Substitutions in a nanobody directed at a lectin domain of the mouse mannose receptor

A surface that mixes charged and nonpolar side chains poses a double problem: a binder must cover the nonpolar groups without cutting the charged ones off from water or a partner. Here that surface belongs to a C-type lectin domain of mouse macrophage mannose receptor 1, and the binder is a nanobody (VHH). Every structure and outcome described is computed, not measured.

Target sequence: YGKSSYSLMKLKLPWHEAETYCKDHTSLLASILDPYSNAFAWMKMHPFNVPIWIALNSNLTNNEYTWTDRWRVRYTNWGADEPKLKSACVYMDVDGYWRTSYCNESFYFLCK

Starting nanobody: QVQLVESGGGLVQAGGSLRLACIASGRTFSIFQMAWFRQAPGKEREFVAAIMSNSGRAYYGESVKGRFTISRDNAKNTVYLQMNRLKPEDTAVYFCAALLPGGMFNGEPESYNFWGQGTQVTVSS

Backbone model:
């Protein structure tokens, strides 16, 4: 049901442009709130073997990671040694784990 | 229904510029997301650029970002593609496409509801 609402955007954009793009289509950059959602998001990207932006970034003032749709961050799926960057944006890598990158890097992305 | 007609294609030398136009029939042009795609011989259609109806924001494919500019003039029912610093790999048939409100663009041609017939752009070295 709700998991089928994830849509992979096969357009490489910087994180902030990806967020705006989803909003322009009456959608939001995807937040991932539980392991089922993580598996479902991974299934959407799996055939293409590409990293994707997700809706997690760090607060510039205190360097805390938050979802842009304001859900609390309780579930995480960080890769080894993550989060490693300050003031960073978060992508899901091809293995389904989350990693930090600079927000001006361009990836495909997931809208919900 | 909507009809889309492209113009402005032609032969141009590498490093040159060309401006494509796509004129839409019908009074509902202002509500469509408009896009350009291209197709080189033996290749799949490639996303080039899109311009939103609601925000007017433009989005670009990675291979053309910084060189191409999409714009629209709702009064003339026209979308434009300004192509600068053209390269031989930009050689393709360029198609205008329109997406109805409420549709989700995912970078695939199948998302678009209406298409023009295309205009040839050839960039010589």
């Amino acid at each position: 049901y709700g998991k089928s609402s994830y849509s992979l955007m096969k357009l490489k954009l910087p994180w902030h442009e990806a967020e705006t793009y989803c909003k322009d289509h009456t959608s939001l950059l995807a937040s991932i709130l539980d392991p089922y959602s993580n598996a479902f998001a991974w299934m959407k990207m799996h055939p293409f073997n590409v990293p994707i932006w997700i809706a997690l970034n760090s607060n510039l003032t205190n360097n805390e990671y938050t979802w842009t749709d304001r859900w609390r961050v309780r579930y995480t799926n960080w890769g080894a040694d993550e989060p490693k960057l300050k003031s960073a944006c978060v992508y899901m890598d091809v293995d389904g784990y989350w990693r930090t990158s600079y927000c001006n890097e361009s990836f495909y992305f997931l809208c919900k | 229904q909507v009809q889309l007609v492209e113009s402005g294609g032609g032969l141009v030398q590498a490093g040159g510029s060309l401006r494509l136009a796509c004129i839409a029939s019908g009074r509902t042009f202002s509500i469509f997301q408009m896009a350009w795609f291209r197709q080189a011989p033996g290749k799949e259609r490639e996303f080039v650029a899109a311009i939103m109806s609601n925000s007017g924001r433009a989005y670009y494919g990675e291979s053309v970002k910084g060189r191409f500019t999409i714009s629209r003039d709702n009064a003339k029912n026209t979308v434009y593609l300004q192509m600068n610093r053209l390269k031989p790999e930009d050689t393709a048939v360029y198609f205008c496409a329109a997406l109805l409100p409420g549709g989700m663009f995912n970078g695939e041609p199948e998302s678009y509801n209406f298409w023009g017939q295309g205009t040839q752009v050839t960039v010589s070295s």

Numbering is sequential along each chain and follows no antibody convention. Residues belong to the nanobody unless assigned to the target. Each design is made from the best design so far, initially the starting nanobody, whose placement on the target is uncertain.

R57Y/E108D scores below the starting design. It trades a positive charge in the CDR2 loop for an aromatic ring and shortens an acidic side chain in CDR3. Neither design docks reliably, so no contact can be blamed.

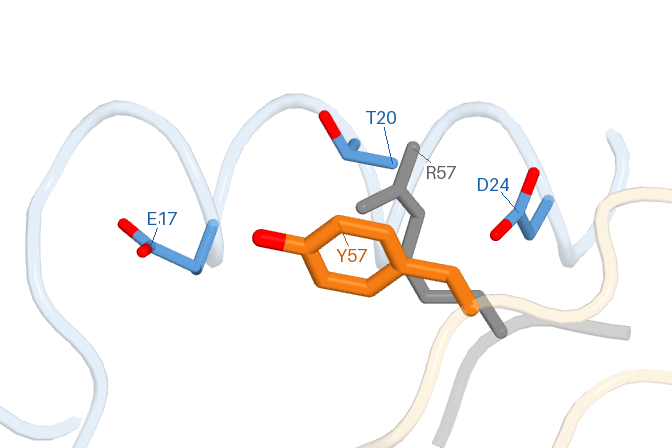
R57Y near target E17, T20 and D24, with the old side chain in gray, the new one in orange and target residues in blue. Throughout, dashed lines are the polar contacts of just the one model drawn; only those that persist from model to model count as bonds in the text.

S55T/Y59N is predicted to impair binding. Within CDR2, one side chain gains a methyl group while a large aromatic one becomes a small amide. The binding mode stays unresolved, and the two effects cannot be separated.

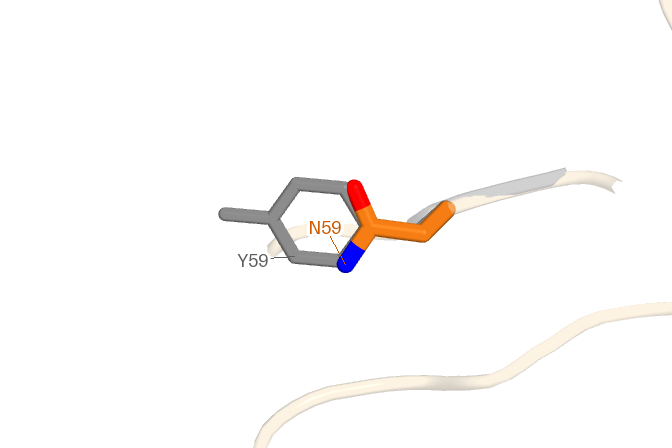
Y59N, with the old binder laid onto the new pose and no target residue close enough to draw.

With N106W/G107D, predicted binding is weaker. A bulky indole and a negative charge arrive side by side in CDR3. Losing glycine may also restrict the backbone, though there is no dependable pose in which to check this.

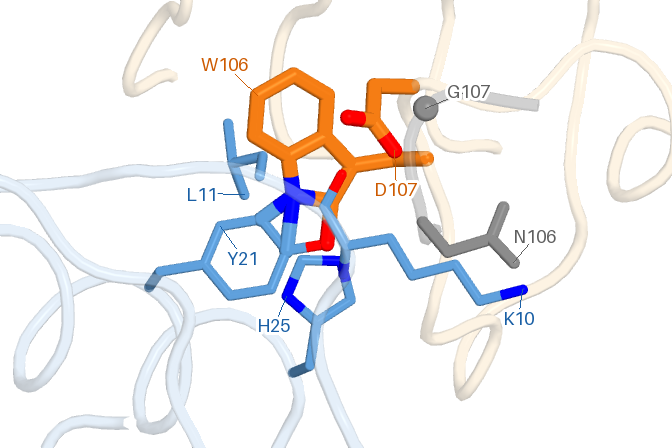
N106W/G107D with target K10, L11, Y21 and H25, the old binder laid onto the new pose.

F105Y/N106Q scores below the starting design. Both CDR3 substitutions are conservative, adding a hydroxyl to a ring and a methylene to an amide side chain. The complex remains too uncertain to explain the decline.

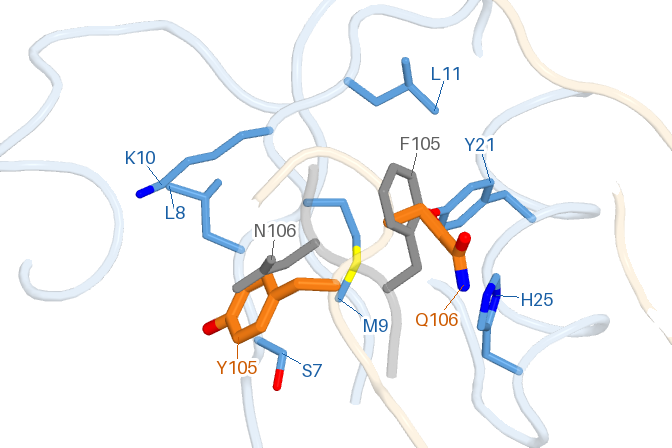
F105Y/N106Q with target residues including M9, K10, Y21 and H25.

S55A leaves predicted binding about the same. Removing this CDR2 hydroxyl does nothing to settle the nanobody on the target, and serine is retained.

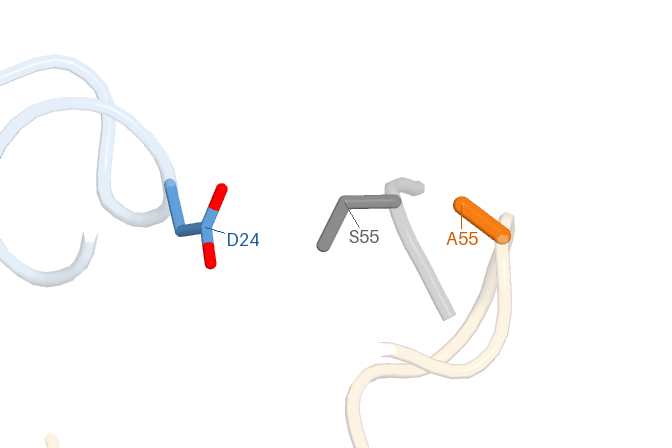
S55A with target D24.

For N54L/E108Q, the modelled interface deteriorates. A CDR2 amide becomes nonpolar and a CDR3 carboxylate becomes neutral, but their partners, if any, cannot be identified.

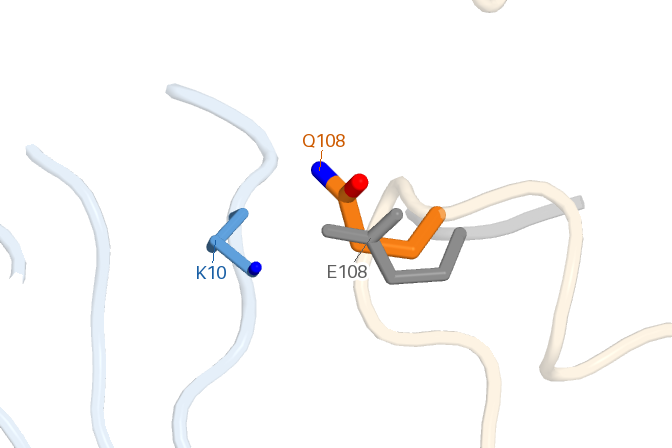
E108Q with target K10.

Y59Q/N106I gives weaker predicted binding. CDR2 exchanges a ring for a flexible amide, while CDR3 exchanges an amide for a branched hydrocarbon. No trustworthy placement emerges.

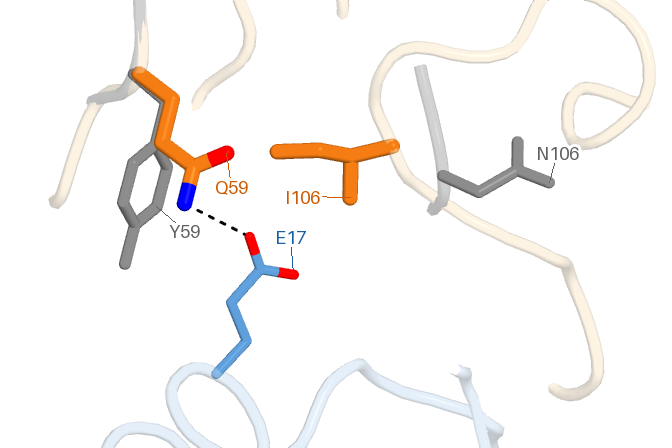
Y59Q/N106I with target E17, the old binder laid onto the new pose.

S55K/E108H is predicted to impair binding. Adding lysine and removing glutamate both make the loops more positive. With the docking undetermined, it is unclear whether charge is the cause.

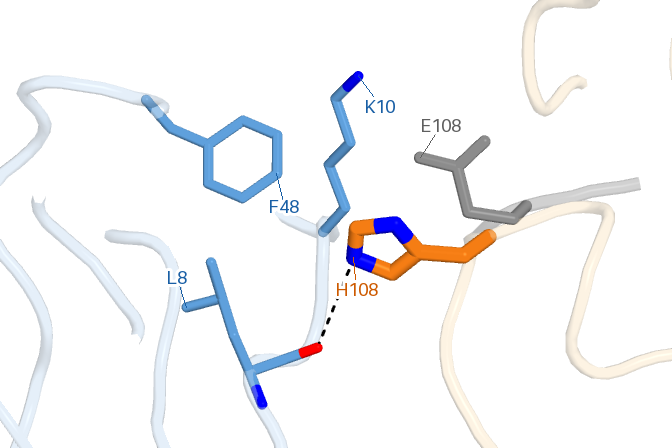
E108H with target L8, K10 and F48.

R57K scores below the starting design. Lysine keeps the charge but lacks the flat guanidinium group, which suggests that charge alone does not account for arginine's role. No reliable contacts are available to test that inference.

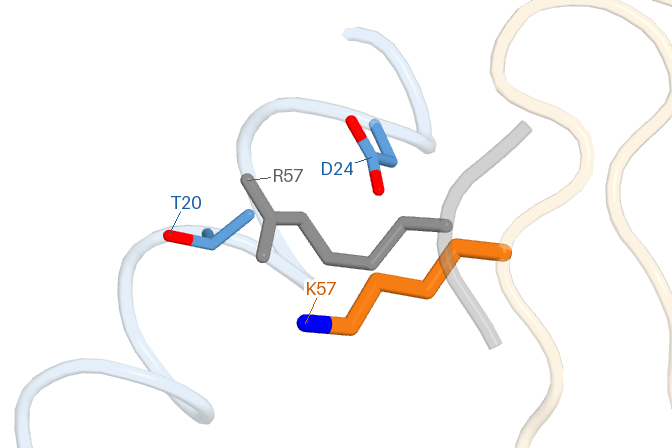
R57K with target T20 and D24.

With Y59V/F105L, the modelled interface deteriorates. Aromatic rings in CDR2 and CDR3 give way to smaller aliphatic groups, and the pose remains in doubt. The starting nanobody is still the best design so far.

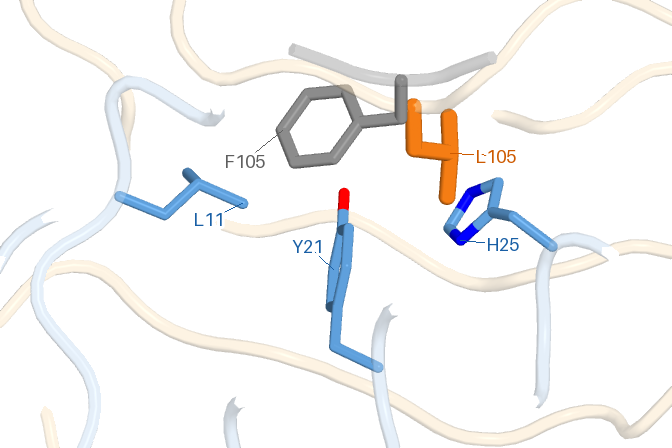
F105L with target L11, Y21 and H25.

F29S is predicted to improve binding and is carried forward. The nanobody now adopts a credible pose, yet S29, in CDR1, makes no consistent contact with the target. The benefit is therefore probably indirect: replacing a large hydrophobic ring with a small polar group may change how CDR1 sits against neighbouring loops.

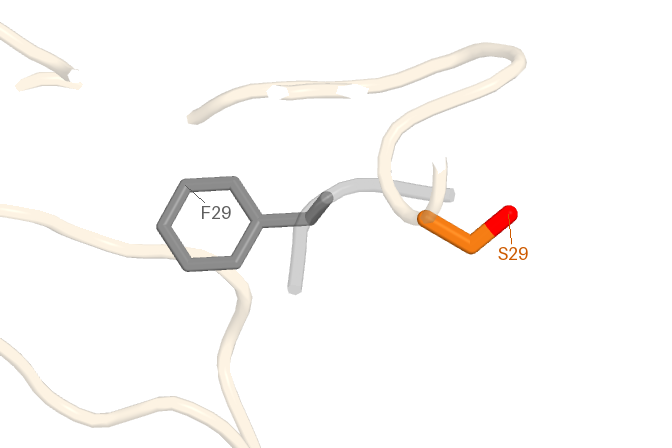
F29S, with no target residue close enough to draw.

Y59K scores far below the best design so far, which now carries F29S. Y59 lies against target L13 and Y21 and forms a hydrogen bond to target D24; with lysine, the defined pose is lost. Lysine could in principle pair with the aspartate, but it offers no flat ring to the nonpolar neighbours. Tyrosine appears to suit this spot because it meets both needs.

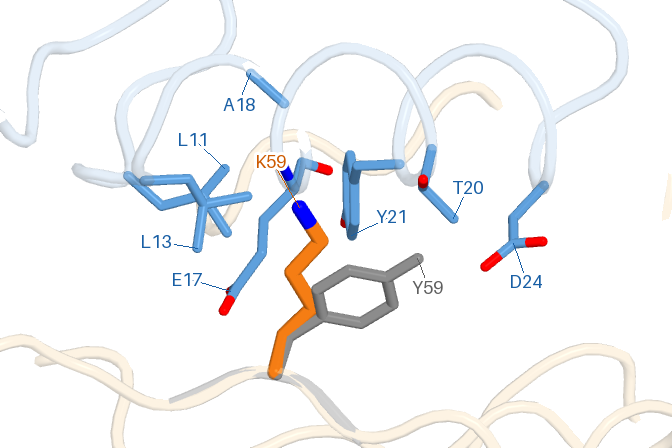
Y59K laid onto the earlier design's pose, with target residues including L13, Y21 and D24.

Q33L/N106T makes predicted binding much weaker. Beforehand, Q33 in CDR1 only grazes target Y21 and H25, while N106 rests on target M9 and shares a backbone-to-backbone hydrogen bond with target K10. Afterwards the nanobody can no longer be placed reliably. Neither substitution can be singled out, and the pair is dropped.

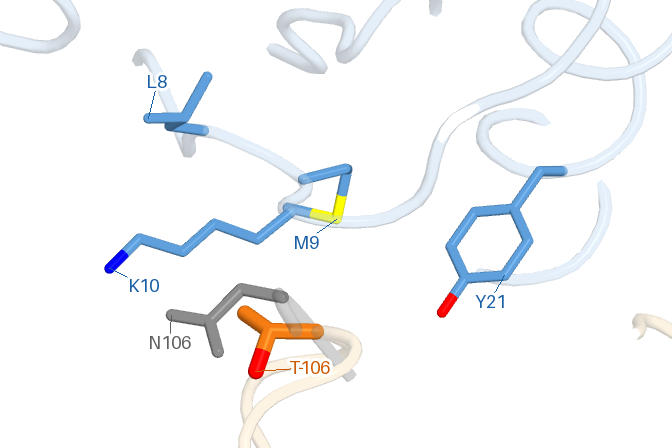
N106T with target L8, M9, K10 and Y21.

N106T/Y112L scores far above the best design so far, and both substitutions join F29S. T106 preserves the packing against target M9 and the main-chain hydrogen bond with target K10. Position 112, also in CDR3, has no persistent target contact with either side chain.

The differences lie elsewhere: Q33 gains a hydrogen bond to target Y21, framework K65 gains one to the backbone of target K12, and F105 stops packing against target Y21. This suggests a shift in how the nanobody sits. Threonine's branched side chain may favor an extended backbone, or leucine may let CDR3 settle differently, but the gain can be assigned only to the pair.

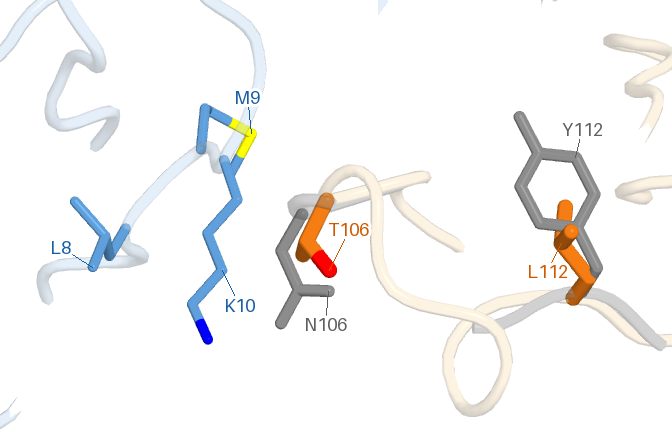
N106T/Y112L with target L8, M9 and K10.

S55A, made on this new background, scores about level with the best design so far and is not kept. Neither serine nor alanine engages the target consistently, which fits the hydroxyl being dispensable in both backgrounds.

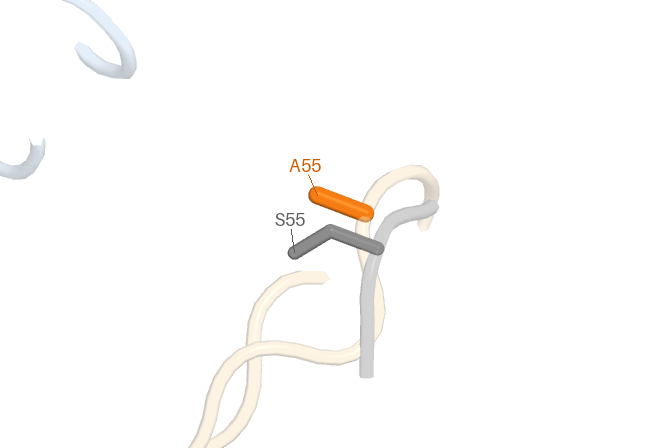
S55A, with no target residue near enough to draw.

With Q33L/P101R, the modelled interface improves, and both substitutions are carried forward. Q33 had hydrogen bonds to target Y21 and H25, whereas L33 merely brushes target Y21. Neither proline nor arginine at 101 holds a contact with the target. Elsewhere, the F105 backbone gains a hydrogen bond to target H25, and M52 loses its packing against that histidine.

Removing proline may free CDR3 to adjust, and removing glutamine may release the histidine to a new partner; neither idea is tested alone. Q33L, like N106T, thus appears in an improved design although the two fared badly together, so their value seems to depend on the surrounding sequence.

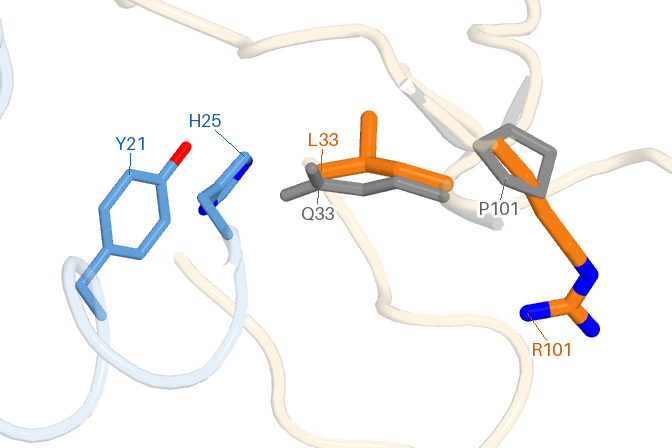
Q33L/P101R with target Y21 and H25.

F32N/M104F is predicted to impair binding severely and is discarded. The F32 ring in CDR1 packs against target H25, but asparagine only skims target D24 and H25. F104 keeps methionine's contacts with target M9 and H25 and also reaches target S27 and C111. M52 regains target H25, while K65 loses its hydrogen bond to the target K12 backbone.

The wider reach of F104 therefore does not rescue the design. Loss of the ring at 32, a rigid ring displacing a flexible methionine at 104, or both could be responsible.

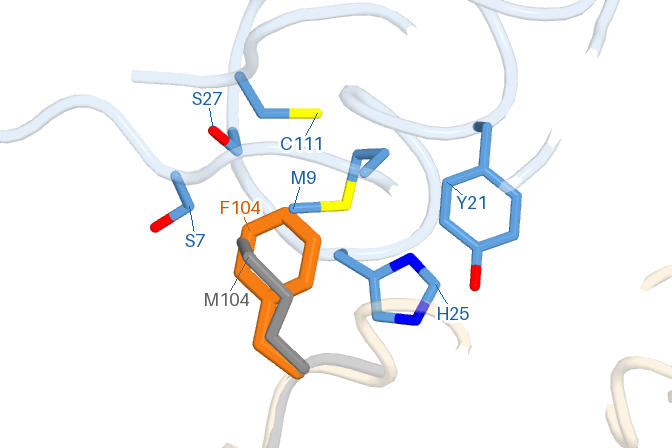
M104F with target residues including M9, H25, S27 and C111.

The best design overall carries F29S/Q33L/P101R/N106T/Y112L. It scores far above the starting nanobody, and its interface is predicted with confidence.

Final nanobody: QVQLVESGGGLVQAGGSLRLACIASGRTSSIFLMAWFRQAPGKEREFVAAIMSNSGRAYYGESVKGRFTISRDNAKNTVYLQMNRLKPEDTAVYFCAALLRGGMFTGEPESLNFWGQGTQVTVSS

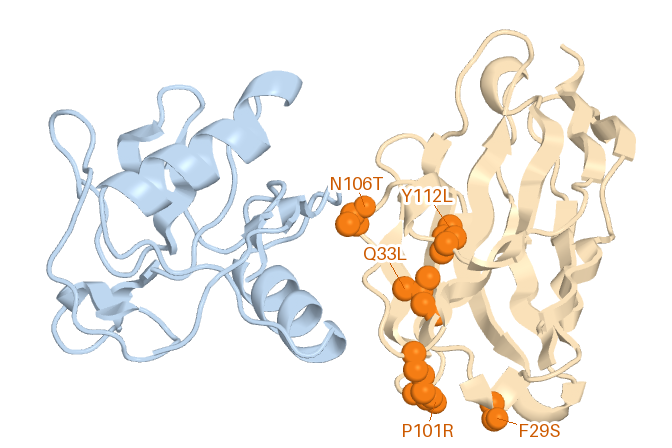
The whole final complex, with the target in pale blue, the nanobody in pale orange and side chains that differ from the start as orange spheres.

The predictions favor a binder that spans the target's strand and loop from M9 to L13 and the helix bearing Y21, D24 and H25. CDR3 bridges the two. Flexible, nonpolar M104 lies against target M9 and H25, and the F105 backbone forms hydrogen bonds to target Y21 and H25. Compact T106 covers target M9 and pairs its backbone with that of target K10, whose side chain forms a salt bridge with E108. Every design that replaces this glutamate scores lower, though each carries another substitution and lacks a reliable pose.

Around CDR3, the favored side chains are mostly aromatic or nonpolar. The clearest case is tyrosine at 59, against target L13 and Y21, joined by F32 on target H25, M52 on target D24 and framework F47 on target L11. Charged framework residues complete the interface at target K12, with E62 packing against it and K65 bonding to its backbone.

The predictions disfavor lysine at 59, lysine at 57 in the starting background, and the combination of a small polar residue at 32 with a ring at 104. They favor keeping the contact residues while varying positions that touch the target little or not at all, such as 29, 33, 101 and 112, with each substitution judged alongside those that accompany it.